# Mutations in a minibinder against an SCP2 domain-containing protein

The target is an SCP2 domain-containing protein from unclassified Acidobacteriota, or possibly one domain of it.

Target sequence: MTTEILSEAWAQAWSEALNGSESYRTAAAGWEGAVAVAVRGEPARGIEARAVLLDLWHGACRAARVAGPGDLETARFILTADAATWVELLRGGLDPVPAVMSGRLELTKGSVMSLLPHVAAAKELVAVGRSLPATLPPGWPAP

Its site is mostly helical and largely nonpolar, with a few polar and charged residues. The binder is a helical miniprotein of 64 residues.

Starting binder sequence: SEAEDDADFAEFERRIRRTGAVPAEQLEAILRFVRRKKPRLFEKNRERMRALYEEVKAREEARQ

A model of the two together, with the target as the first chain:
Amino acid sequence: MTTEILSEAWAQAWSEALNGSESYRTAAAGWEGAVAVAVRGEPARGIEARAVLLDLWHGACRAARVAGPGDLETARFILTADAATWVELLRGGLDPVPAVMSGRLELTKGSVMSLLPHVAAAKELVAVGRSLPATLPPGWPAP
Amino acid sequence: SEAEDDADFAEFERRIRRTGAVPAEQLEAILRFVRRKKPRLFEKNRERMRALYEEVKAREEARQ
Repeated sequence: MTTEILSEAWAQAWSEALNGSESYRTAAAGWEGAVAVAVRGEPARGIEARAVLLDLWHGACRAARVAGPGDLETARFILTADAATWVELLRGGLDPVPAVMSGRLELTKGSVMSLLPHVAAAKELVAVGRSLPATLPPGWPAP
Repeated sequence: SEAEDDADFAEFERRIRRTGAVPAEQLEAILRFVRRKKPRLFEKNRERMRALYEEVKAREEARQ
């Protein structure tokens, strides 16, 4: 099923794929804490700010949804980027490690030092996201 | 804090040694980032970081 990036259906698809991935389960076995992924709004392009929460715990995704304010307060980490960067990350044109190191994928909540022990989990999280058939929300740049 | 940074780096070091998922090129980028953002942590651990990089690079070359 093809889902729109950052929709409820997309969040659910990502959660299901994560829970079905042995590679993710192994890489993320030690991870504790919810992660929100967020796009910056761009009013001139009609791009709405939005986020998805992934309730990640010991190699599983326990819940996933479009994030509300309470979810952003609960999240241990929030990773924020513009739409163009998300397209590059999810289509395989940009690796998450270089993206964070360059600031293109900004850690707007949480400590980057706290993420460093988990780079393998982060890479696998994105790899699973890339496997999802996805469509671009309105205004997002086409590849 | 410095104590949290030290603990996070020690865990990073352990995990990098256990896994081949992080190529030497990406490790180098991470270490340059640490040097820029956490210069005291970098200087305190300069020899450990060099040793870690060389270990990962040697492991990667042995696999090729």

Initially, binder helix 1 lies along target M113, S114, L116 and P117. Helix 2 covers target V97, M101 and V112 and reaches D95 and K123, while the following loop and helix 3 meet target M113.

All structures and binding effects here are predicted by computation, not measured in a laboratory. Each round mutates the parent, the best binder so far, and is compared with it.

## Helices 1 and 2 across the site

In round 1, D8E+A29E+F33L is predicted to be strongly detrimental to binding. In the parent, D8 hydrogen-bonds to the backbone of target S114, A29 grazes target M101, and F33 rests on target M101 and V112. The variant has no reliable bound model. Shrinking the ring and placing a charge beside methionine may both weaken this nonpolar contact, but the mutations cannot be judged separately.

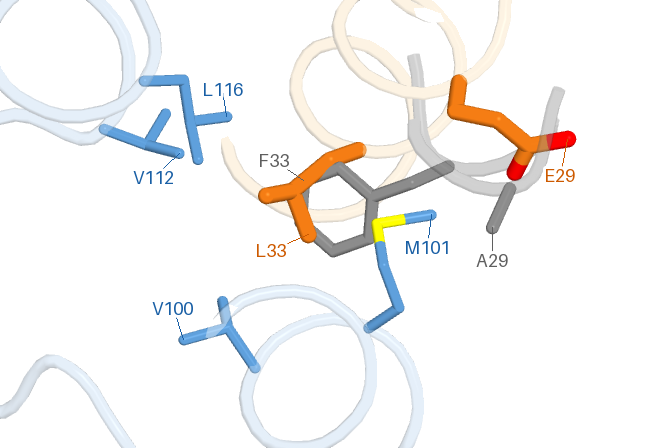
Binder F33L+A29E near target M101 and V112, with old side chains gray, new ones orange and target residues blue. Only one of the repeated predictions is pictured each time, with dashes for its possible hydrogen bonds; a bond that most other predictions lack is treated as absent in the text.

With F12V+Q26H in round 2, predicted binding suffers. The parent's F12, in helix 1, covers target L116 and P117, and its Q26, in helix 2, hydrogen-bonds to target D95 and K123. The variant's placement is uncertain, but valine offers less surface than phenylalanine, and histidine may not reproduce glutamine's bonding geometry.

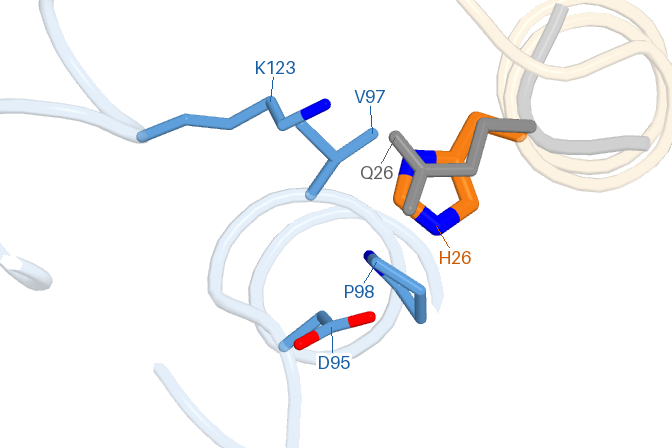
Binder Q26H beside target D95, V97 and K123.

In round 3, E2D+Q26E makes for a much better predicted binder, which becomes the parent. Binder position 2 has no stable target contact before or after. E26 stays against target V97 and exchanges glutamine's hydrogen bonds for a salt bridge with target K123. This pairing likely explains the gain, apparently outweighing the nearby negative charge of target D95.

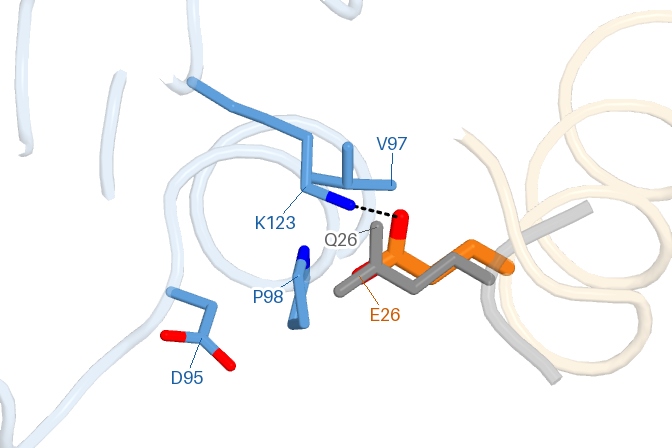
Binder Q26E beside target D95, V97 and K123.

In round 4, D8T+V34H is expected to leave the binder holding the target far less tightly. The parent's D8 lies against target M113 and S114, while V34, in helix 2, only brushes target M113 and L116. No dependable complex emerges. Branched threonine may suit helix 1 poorly, or histidine may be too bulky and polar for its surroundings.

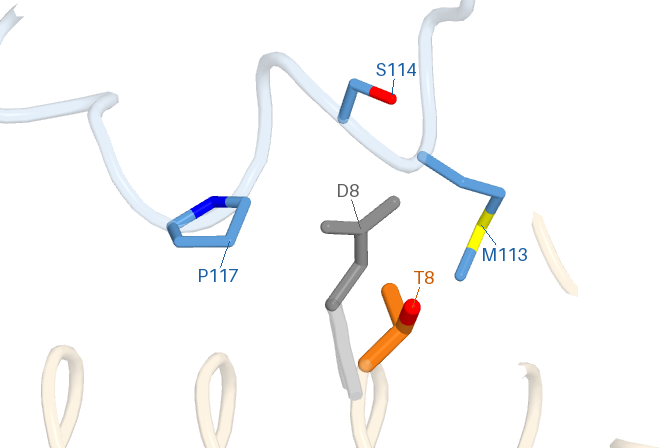
Binder D8T near target M113, S114 and P117.

## The surface around target M113 and P117

Applied in round 5, E11R+R15K is predicted to be roughly neutral for binding, and the parent is retained. Binder position 11 touches target P117 with either charge, suggesting that the contact relies on the side chain's carbon stem. K15 loses arginine's hydrogen bond to the backbone of that proline and most of its packing, at little apparent net cost.

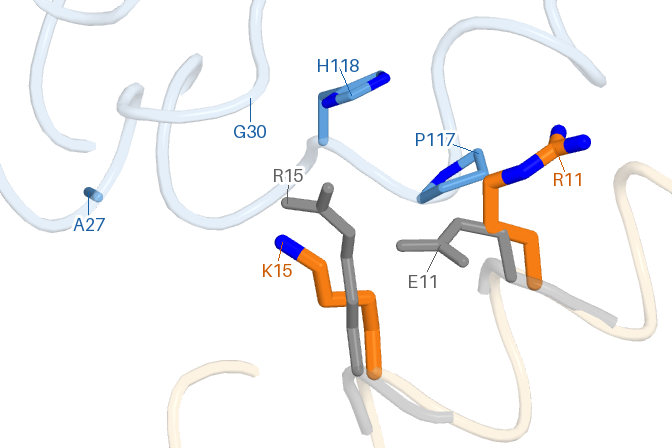
Binder E11R+R15K near target P117 and H118.

With V34I+K38P in round 6, modelled binding suffers severely. The parent's K38, in the loop after helix 2, leans on target M113, with V34 close by. The variant cannot be placed with confidence. Proline may distort the loop, or the larger isoleucine may crowd the interface.

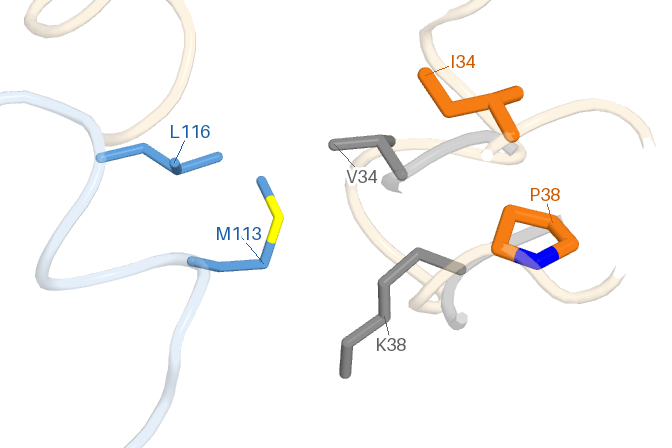
Binder V34I+K38P, overlaid on the parent's pose, near target M113 and L116.

In round 7, T19G+K38F makes for a better predicted binder and is carried forward. Binder loop position 19 has no lasting target contact in either form. F38 takes over lysine's contact with target M113, and binder D5 and V34 now also pack there, although D8 loses its hydrogen bond to target S114. An aromatic ring plausibly suits methionine's nonpolar, polarizable side chain, but glycine may contribute through loop shape.

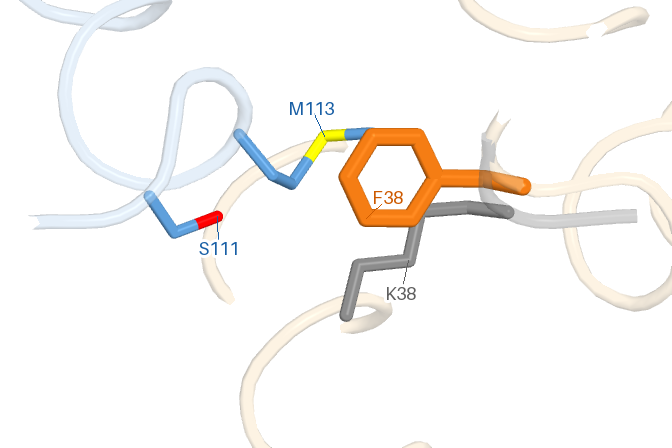
Binder K38F beside target S111 and M113.

In round 8, F12N+R15I+I30E is expected to loosen binding greatly. The parent's I30 sits among target V97, M101 and L116, its F12 covers target L116 and P117, and its R15 bonds to that proline's backbone. There is no trustworthy bound model, but burying a charge and an amide against these nonpolar residues is probably costly.

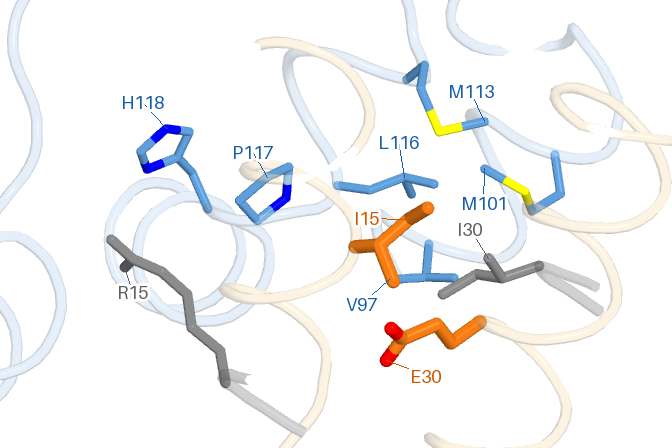
Binder R15I+I30E, overlaid on the parent's pose, near target V97, M101, L116 and P117.

In round 9, F9L+F38Q is predicted to be highly detrimental to binding. Both parent phenylalanines touch target M113. Afterward, L9 in helix 1 has no persistent contact, while Q38 still reaches the methionine but is polar. The result fits a preference for aromatic rings here, without showing which matters more.

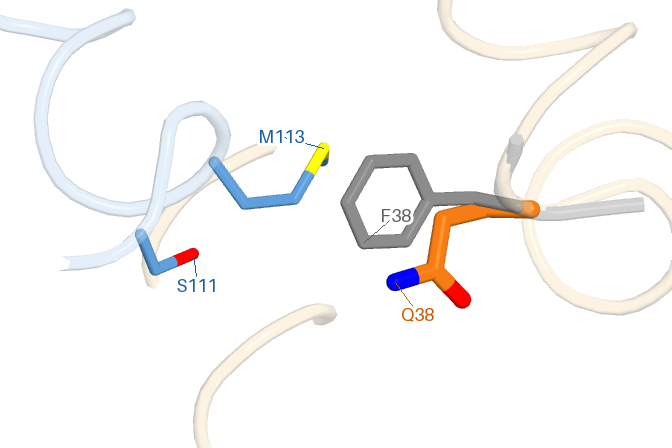
Binder F38Q beside target S111 and M113.

## Helix 1 and its neighbors on helix 2

With D8S+F12L+F33M in round 10, computed binding falls sharply. Binder S8 keeps target M113 but loses S114, and binder V34 no longer packs against that methionine. L12 and M33 retain their predecessors' partners, and binder M33 and F38 even add target L116 and V112, respectively. The contacts do not readily explain so large a drop; flexible chains may fill the space less well than flat rings.

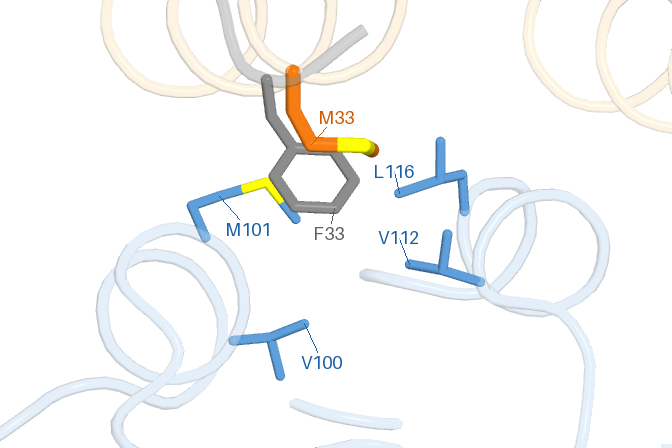
Binder F33M near target M101, V112 and L116.

In round 11, D8G+R15E makes for a much worse predicted binder. G8 gives up the packing against target M113 and S114, and glycine may also destabilize helix 1. E15 still touches target P117 but cannot donate arginine's hydrogen bond. A new contact between binder F38 and target V112 evidently does not compensate.

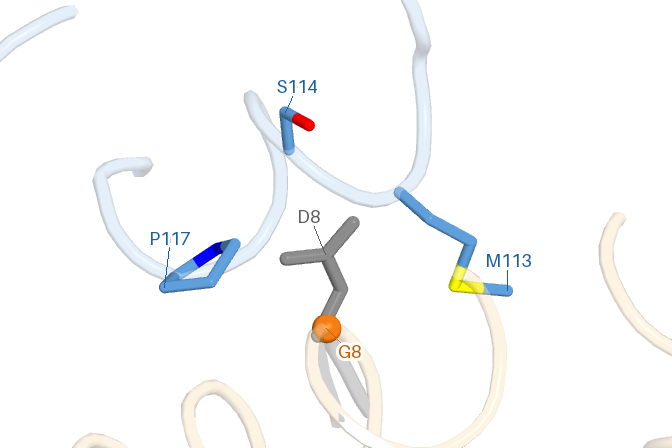
Binder D8G near target M113, S114 and P117.

In round 12, D5H+D8E+R36M is expected to leave the binder less tightly bound. H5 preserves the contact with target M113, and E8 keeps its packing while adding a hydrogen bond to target S114. However, M36 in helix 2 loses arginine's bond to the backbone of target M101, and binder V34 slips off target M113. These losses may outweigh the new bond.

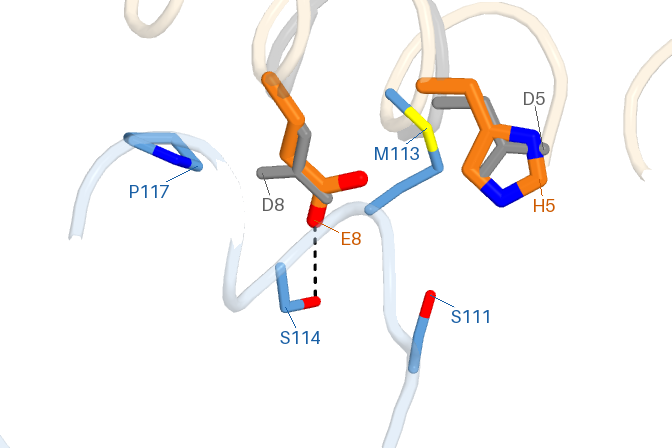
Binder D5H+D8E near target M113, S114 and P117.

Applied in round 13, D8N+I16V+A24L is predicted to benefit binding, and this variant becomes the parent. N8 keeps aspartate's contacts with target M113 and S114 and adds P117. A neutral amide of similar size may suit this uncharged patch better. Binder positions 16 and 24 make no stable target contact before or after, though indirect effects remain possible.

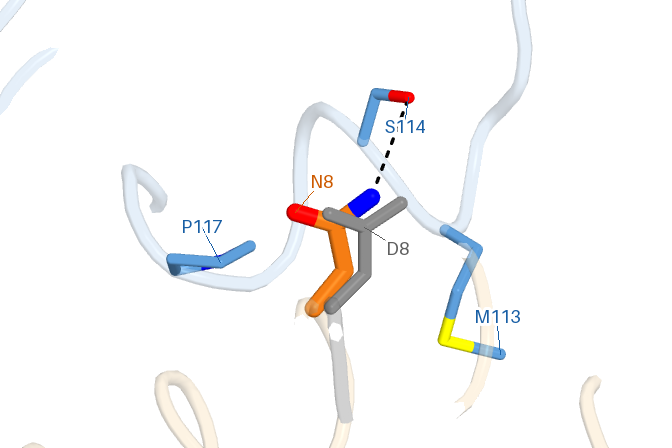
Binder D8N near target M113, S114 and P117.

## Helix 2 against target K123, V97 and M101

With N8D+E26Q in round 14, predicted binding suffers. Both mutations restore starting residues. D8 loses the contact with target P117, and Q26 forms a hydrogen bond with target K123 in place of the salt bridge. Removing the like charge near target D95 does not offset these changes, consistent with rounds 3 and 13.

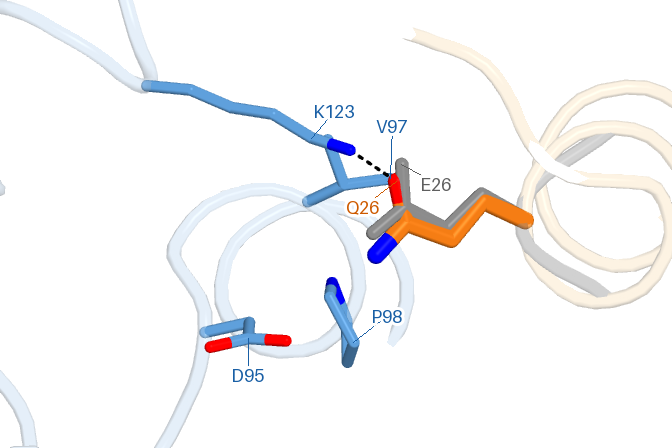
Binder E26Q beside target D95, V97 and K123.

In round 15, E26L+F33A makes for a far poorer predicted binder, with no well-defined bound arrangement. Leucine cannot form glutamate's salt bridge with target K123, and alanine is probably too short to span target M101 and V112. Helix 2 thus appears to lose both polar and nonpolar support.

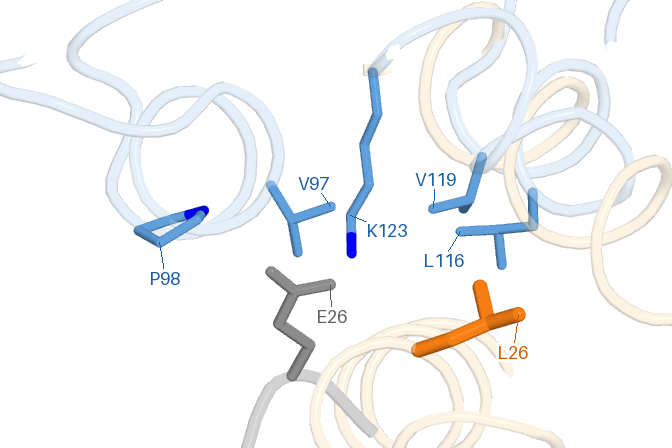
Binder E26L, overlaid on the parent's pose, near target V97, V119 and K123.

In round 16, E11I+E26M is expected to weaken binding. I11 still rests on target P117, and M26 touches target V97 and K123 but offers no opposite charge. The missing salt bridge is a likely cause, although binder N8 also loses its packing with target S114, as does binder R15 with target P117.

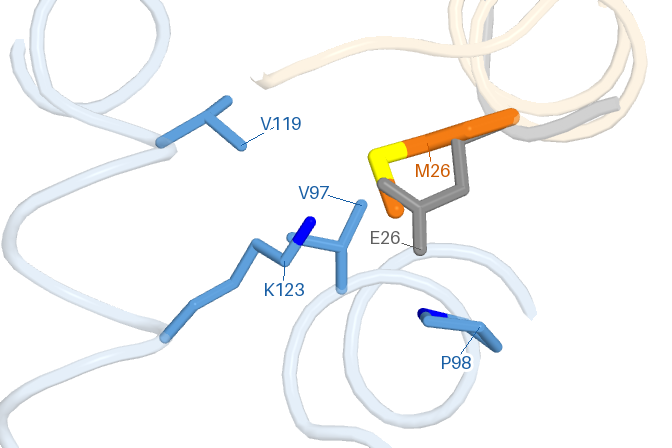
Binder E26M near target V97, V119 and K123.

In round 17, F12I+F33W is predicted to be very detrimental to binding. It replaces the parent's rings over target L116 and P117 and over target M101 and V112, and yields no reliable complex. Isoleucine may cover its patch poorly, or tryptophan may be too large; neither effect is isolated.

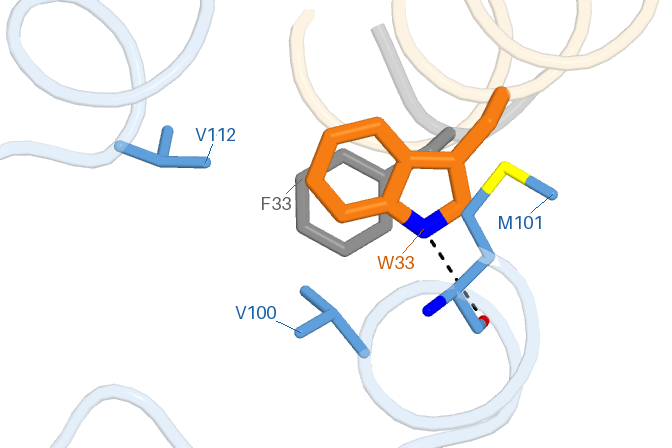
Binder F33W near target V100, M101 and V112.

## The whole interface

The best design is the round 13 variant, predicted to bind far better than the starting binder. It carries E2D+D8N+I16V+T19G+A24L+Q26E+K38F, and its interface is modelled with confidence.

Final binder sequence: SDAEDDANFAEFERRVRRGGAVPLEELEAILRFVRRKFPRLFEKNRERMRALYEEVKAREEARQ

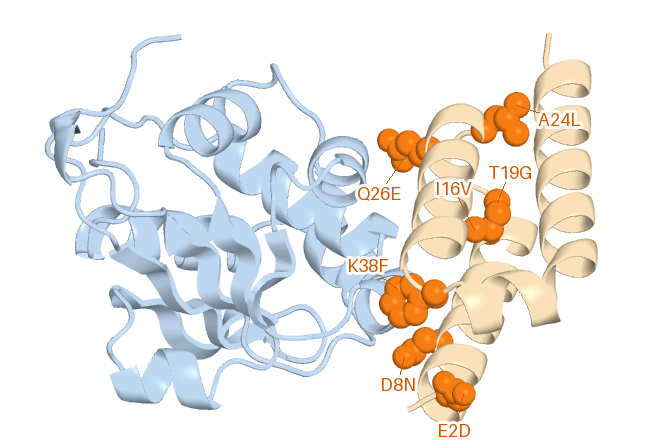
The final complex, with the target pale blue, the binder pale orange and side chains that differ from the start as orange spheres.

The predictions favor a nonpolar center rich in phenylalanine: binder F12 on target L116 and P117, F33 on target M101 and V112, and F9 and F38 on target M113. Binder I30 adds an aliphatic side chain among target V97, M101 and L116.

Around this center, they favor glutamate at binder position 26 to pair with target K123, and asparagine at position 8 against target M113, S114 and P117. Binder R15 and R36 bond to the target backbone at P117 and M101, respectively, although the combination E11R+R15K is tolerated.

The predictions disfavor replacing the interface phenylalanines, adding charge at binder position 30 or removing it at 26, and placing glycine at 8 or proline at 38. Because every round combines mutations, these preferences for individual positions remain inferences.